The target is 4-carboxymuconolactone decarboxylase, an enzyme from Pseudomonadota. The site we are looking at is mostly helical, with hydrophobic side chains set among polar ones.

Here is the target: MTDTSTDRRAAAMALLERLETGASERVDANLTDFDEDATEVILGFAFSDVVSRPGIDLKTREMLTVAMLASMGTASGQLDFHMRAALNTGVSRQEIVEIVYQVAVYAGVPAAMNAMSSAKKAFAERDG

And here is our starting minibinder, 64 residues long: SRYSEEELKKIDSLIIFVEEKQSGYFKENGITAEDLRQQAKRMEDNGAMYPSVLFYIAEFLMIN

Modelled complex:
Amino acid sequence: MTDTSTDRRAAAMALLERLETGASERVDANLTDFDEDATEVILGFAFSDVVSRPGIDLKTREMLTVAMLASMGTASGQLDFHMRAALNTGVSRQEIVEIVYQVAVYAGVPAAMNAMSSAKKAFAERDG
Amino acid sequence: SRYSEEELKKIDSLIIFVEEKQSGYFKENGITAEDLRQQAKRMEDNGAMYPSVLFYIAEFLMIN
């Protein structure tokens, strides 16, 4: 009974708010400005249908997301956001550093260097 | 293409929208709409679902 467009949208917004306080309103406003159904359609798939699944907790999902985005090499902005989100969900700075080392093993040093740059930005914002 | 003409138009419209909304970030980091089109094409070639491509693009709105 969570498949209605209203329930799906609400679940996506709640999950986005867990990733970063205030992000849900900001992102929803921009997506609604693009297309009134965009939040439900776009974030509903990612957050309501996939990331909300109980098989892996949100902290673990953010660790995986950071690793996958870092390995892509073309998602620096998305990686910047998810480095902050990982910290917000309880991923430690040392855990992020370990993820970056593992990215170097499988995706190479350039991807790992970019990921460390994003991580440092998130660490600095939290220290400020 | 694996996506319909309507879906391809929506992808391109979202790319343009996001580039405008995040124009400062794009300029500062040397990112262009063409970069997003190339990544969307790579995702399509790798079997990404249409909503995944939209999500990749829309995530630029999460930066700030």
């Amino acid at each position: 009974m969570t498949d209605t467009s209203t329930d799906r949208r609400a679940a996506a917004m709640a999950l986005l708010e867990r990733l970063e306080t205030g992000a849900s309103e900001r992102v929803d406003a921009n997506l609604t400005d693009f297309d009134e159904d965009a939040t439900e359609v776009i974030l509903g798939f990612a957050f309501s249908d996939v990331v909300s699944r109980p098989g892996i907790d949100l902290k673990t999902r953010e660790m995986l997301t950071v690793a996958m985005l870092a390995s892509m090499g073309t998602a620096s902005g998305q990686l910047d956001f998810h480095m902050r989100a990982a910290l917000n969900t309880g991923v430690s700075r040392q855990e992020i550093v370990e993820i970056v080392y593992q990215v170097a093993v499988y995706a190479g040093v350039p991807a790992a260097m970019n990921a460390m740059s994003s991580a440092k930005k998130a660490f600095a914002e939290r220290d400020g | 293409s694996r996506y319909s003409e309507e879906e391809l138009k929506k992808i391109d419209s979202l790319i343009i929208f996001v580039e405008e909304k995040q124009s400062g970030y794009f300029k500062e980091n040397g990112i262009t709409a063409e970069d997003l089109r190339q990544q969307a094409k790579r995702m399509e070639d790798n079997g990404a679902m249409y909503p995944s491509v939209l999500f990749y693009i829309a995530e630029f709105l999460m930066i700030n």

The binder's first helix lies against target N30, D33 and F34. Its third helix covers target I42, F45, F47, Q78 and F81. All the structures and changes in binding here are computed, not measured.

## Variant 1: Y3F/M62F

With Y3F/M62F, the binder is predicted to hold the target more tightly. Binder position 3 has no steady contact before or after. F62 keeps methionine's contacts with target L16, R26, V27, F47 and F81, and adds L43. The ring may fill this hydrophobic pocket better, though we cannot separate the two replacements. This becomes the current lead.

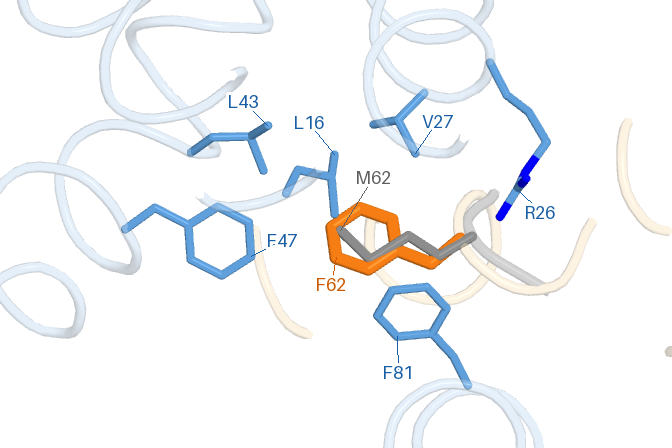
M62F, with the old side chain gray, the new one orange, and target L16, V27, L43, F47 and F81 blue. Throughout, dashed lines are the polar contacts of just the one model drawn; the description keeps to bonds found in a majority of the models.

## Variant 2: L14F/L61K

After L14F/L61K, we expect a large loss in affinity. In the lead, L14 rests on target F34, and L61 on target N30 and L31. Extra bulk or a poorly accommodated charge could be responsible, but the variant cannot be placed reliably on the target.

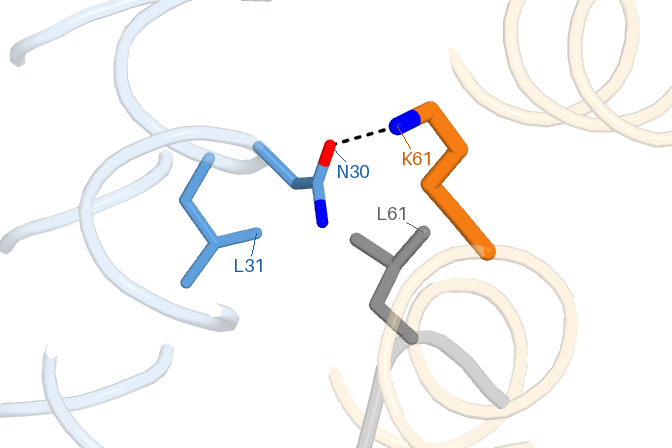
L61K beside target N30 and L31.

## Variant 3: F17H/P51E

Against the current lead, F17H/P51E is predicted to make a far poorer binder. F17 lies against target N30, D33 and F34, while P51 grazes target V41, I42 and F45. Glutamate may suit that greasy patch badly, though the new arrangement is too uncertain to tell.

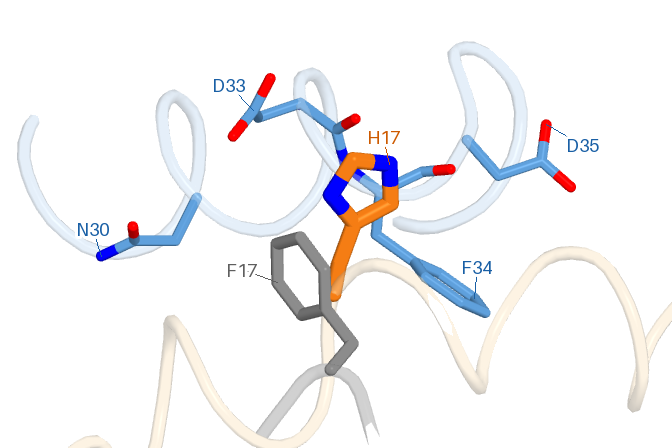
F17H, laid onto the earlier design's pose, near target N30, D33, F34 and D35.

## Variant 4: L14F/E59W

With L14F/E59W, modelled binding is much looser, and no dependable complex emerges. Tryptophan removes a carboxylate that hydrogen-bonds to target H82 beside Q78. But L14F, next to target F34, has now appeared in two failures, so either replacement could be at fault.

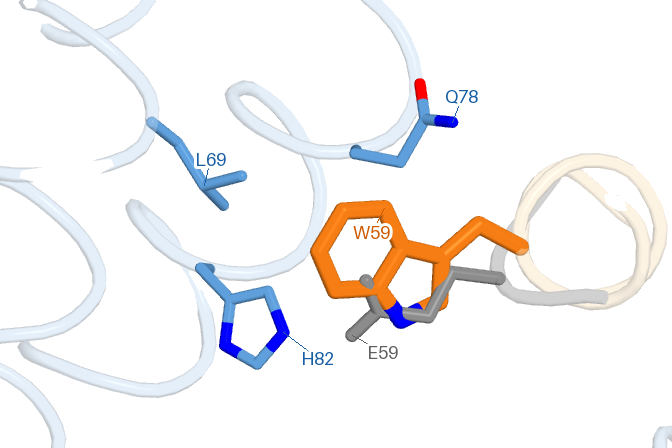
E59W among target L69, Q78 and H82.

## Variant 5: F62V

After F62V, computed affinity falls far below the lead's. Valine still touches target V27 and F81 and keeps the backbone hydrogen bond to R26, but loses L16, L43 and F47. Being hydrophobic is apparently not enough: this side chain also needs reach.

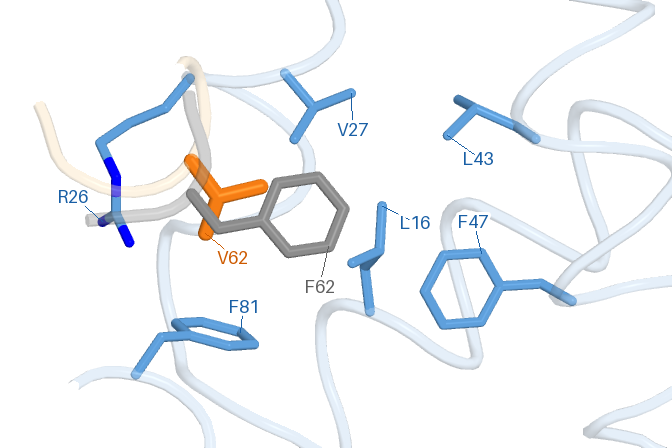
F62V among target L16, V27, L43, F47 and F81.

## Variant 6: F17H/P51L

F17H/P51L is predicted to leave us a far poorer binder. It changes the ring against target F34 and the proline near target F45. Leucine is uncharged, so charge alone cannot explain both this result and variant 3. Without a trustworthy structure, the cause stays open.

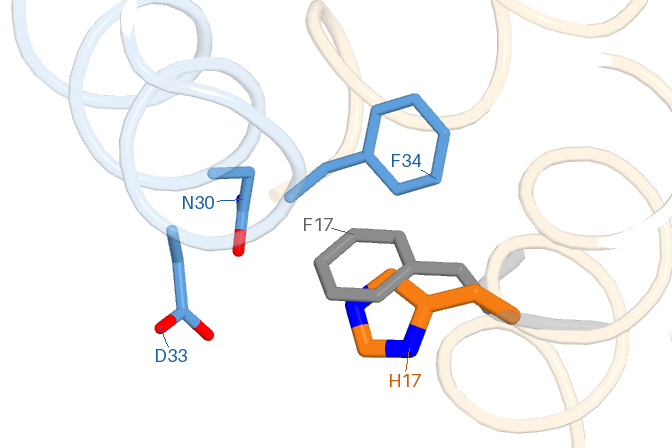
F17H, superimposed on the earlier design's pose, beside target N30, D33 and F34.

## Variant 7: F17H/M49S

With F17H/M49S, predicted binding is tighter. H17 stays against target D33 and F34, and its polar ring now hydrogen-bonds to the backbone of N30. S49 gives up methionine's contact with target F45, and binder K21 loses its hydrogen bond to N30. So histidine can work here, depending on its company. Both replacements join the lead.

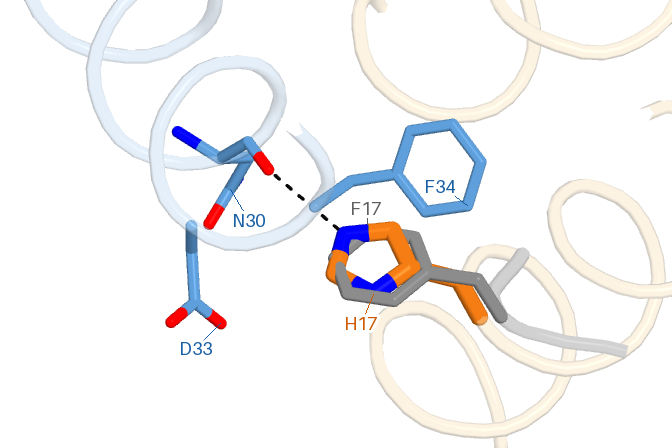
F17H with target N30, D33 and F34.

## Variant 8: Y56F/F62D

After Y56F/F62D, expected affinity drops sharply, and the binder's position becomes uncertain. Y56F removes the hydroxyl that probably makes the hydrogen bond to the target's T74 backbone. F62D offers a charge to the hydrophobic pocket. Either could be costly.

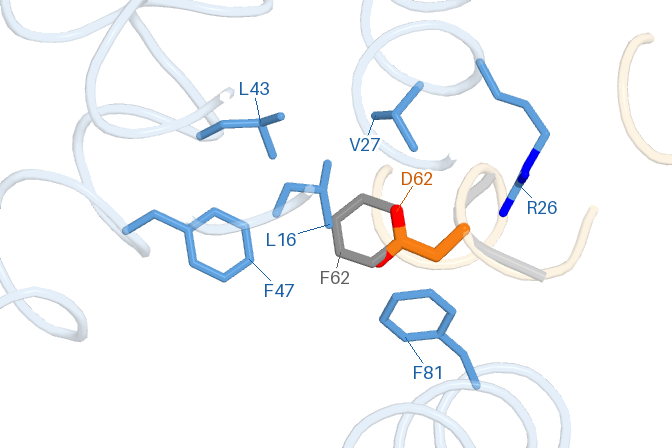
F62D among target L16, V27, L43, F47 and F81.

## Variant 9: S13A/Y56W

Against the current lead, S13A/Y56W is predicted to give a poorer binder. Alanine keeps serine's contact with target F34. W56 holds on to target Q78, but loses tyrosine's contacts with M72 and A75 and its hydrogen bond to T74. That suggests the larger ring fits less well, although it is never tested alone.

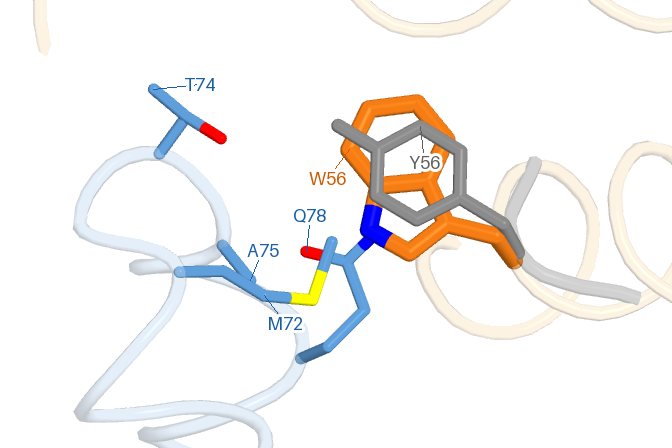
Y56W beside target M72, T74, A75 and Q78.

## Variant 10: N29E

With N29E, the modelled grip is much looser. Neither side chain steadily touches the target. Elsewhere, binder Y25 and Q39 lose hydrogen bonds to target D80 and T74, while binder K10 and P51 gain packing. The binder may shift, but the contacts do not explain why.

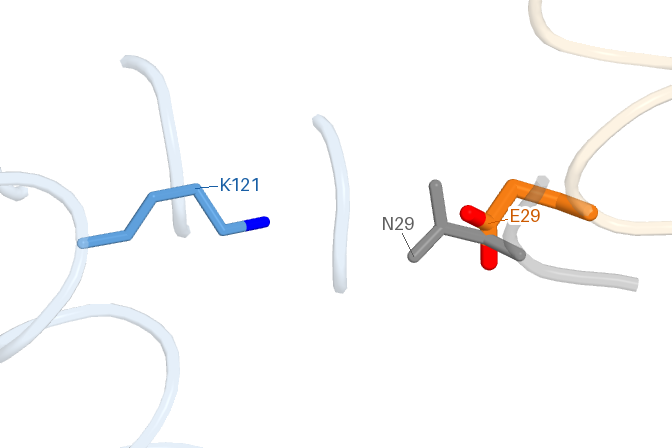
N29E shown with target K121.

## Variant 11: P51L

After P51L, we get a predicted gain in affinity and a new lead. Both residues rest on target F45, so the contacts offer no clear reason. Now recall variant 6, which differs from this design only in having methionine rather than serine at binder position 49. Perhaps M49 and L51 crowd each other near F45, and serine makes room.

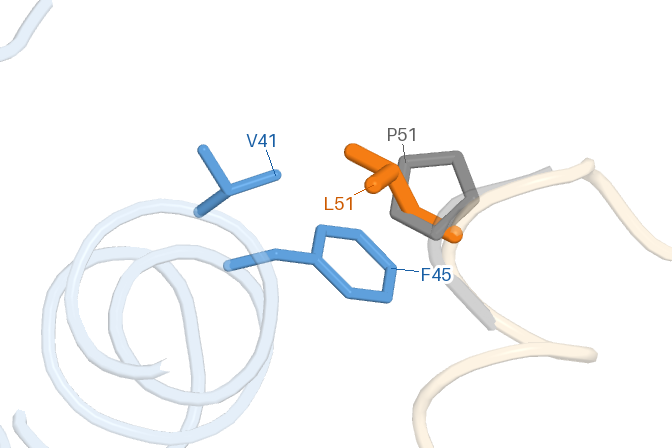
P51L next to target V41 and F45.

## Variant 12: F62D

F62D alone is predicted to make a far poorer binder. Aspartate keeps the backbone hydrogen bond to target R26 and touches F81, but loses L16, V27, L43 and F47. It probably leaves the pocket underfilled while paying to shed water from its charge.

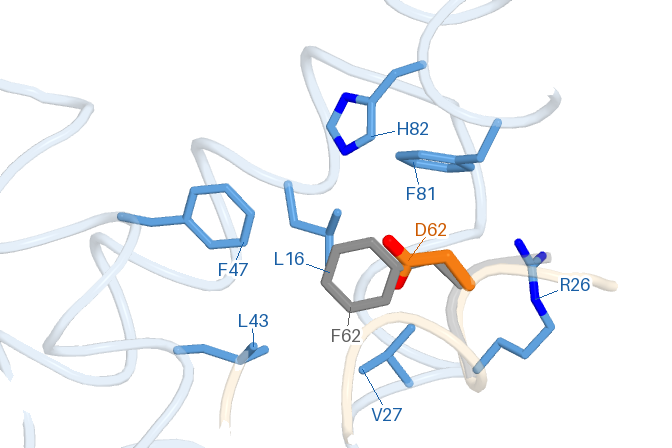
F62D with target L16, R26, V27, L43, F47 and F81.

## Variant 13: L14V/Y25S

With L14V/Y25S, computed binding is much weaker. V14 still meets target F34, although binder K10 and S13 no longer do. S25 loses tyrosine's hydrogen bonds to target G77 and D80, presumably because it is too short. Both truncations may help unseat the first helix.

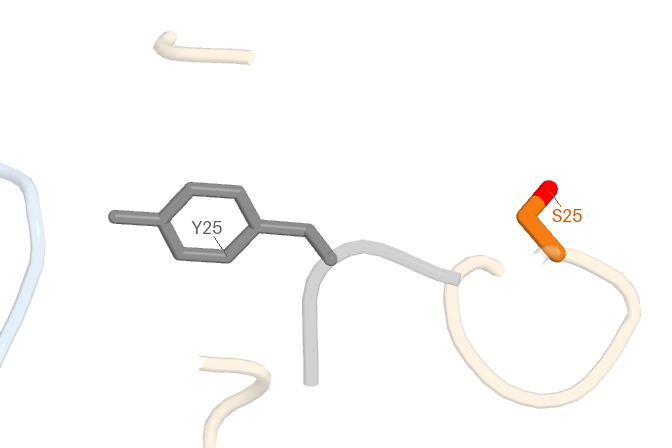
Y25S, with the old binder laid onto the new pose and no target residue close enough to draw.

## Variant 14: K21N

After K21N, predicted affinity is about level with the lead's. Lysine's salt bridge to target D33 gives way to a hydrogen bond from asparagine to target N30, plausibly an even trade. The lead keeps K21.

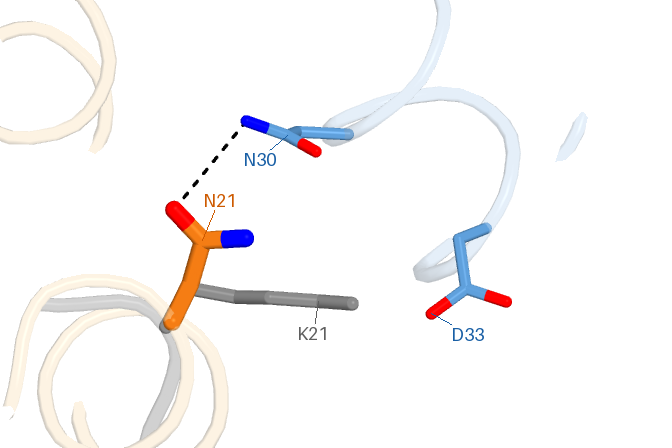
K21N near target N30 and D33.

## Variant 15: F62Y/I63V

F62Y/I63V is predicted to leave a far poorer binder. Y62 loses target L43 and F47 and the backbone hydrogen bond to R26. V63 still touches target G77 but loses the backbone bond to R84. The pocket may resist a hydroxyl, though the shorter valine could also contribute.

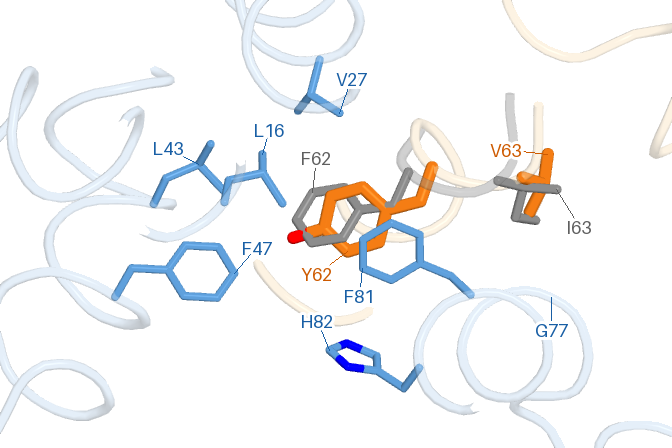
F62Y/I63V among target L16, V27, L43, F47, G77 and F81.

## Variant 16: Q39L/L51V

With Q39L/L51V, we expect looser binding. V51 keeps the contact with target F45, but L39 cannot supply glutamine's hydrogen bond and only brushes target T74. Binder Y56 also rearranges its contacts nearby. The missing polar link may matter, as may the smaller side chain at 51.

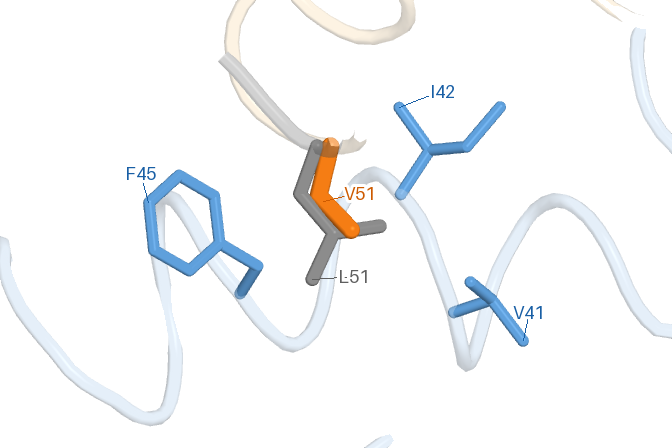
L51V beside target V41, I42 and F45.

## What this target wants

Our best design is variant 11, which carries Y3F/F17H/M49S/P51L/M62F and is predicted to bind far better than the start.

Here is its sequence: SRFSEEELKKIDSLIIHVEEKQSGYFKENGITAEDLRQQAKRMEDNGASYLSVLFYIAEFLFIN

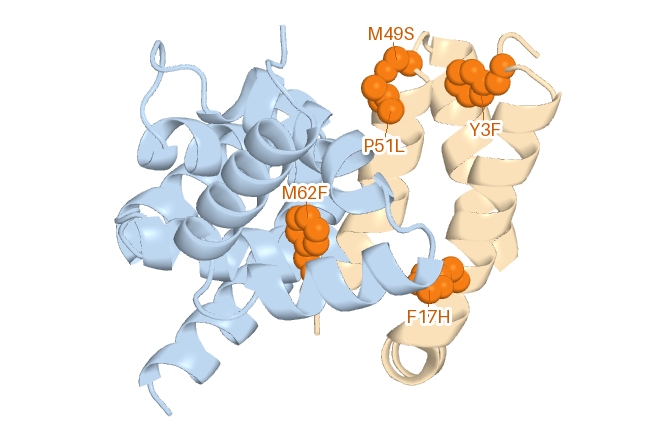
The final complex, with the target pale blue, the binder pale orange and the changed side chains as orange spheres.

The predictions favor phenylalanine at binder position 62, reaching target L16, V27, L43, F47 and F81. Valine and aspartate fare badly there, as does tyrosine when paired with I63V. Binder L54, F55 and L61 extend the hydrophobic face. Against target F45, they favor leucine at 51 together with serine at 49.

Around this core, the favored design uses side chains that both pack and hydrogen-bond: H17 to target N30, Y25 to G77 and D80, Q39 and Y56 to T74, and E59 to H82. These change only in paired replacements, so their individual worth is less certain. Binder position 21 accepts lysine or asparagine.

Finally, the predictions argue against glutamate at binder position 29, despite its lack of contacts, and against keeping M49 alongside H17 and L51. A replacement that fails in one combination may still earn its place in another.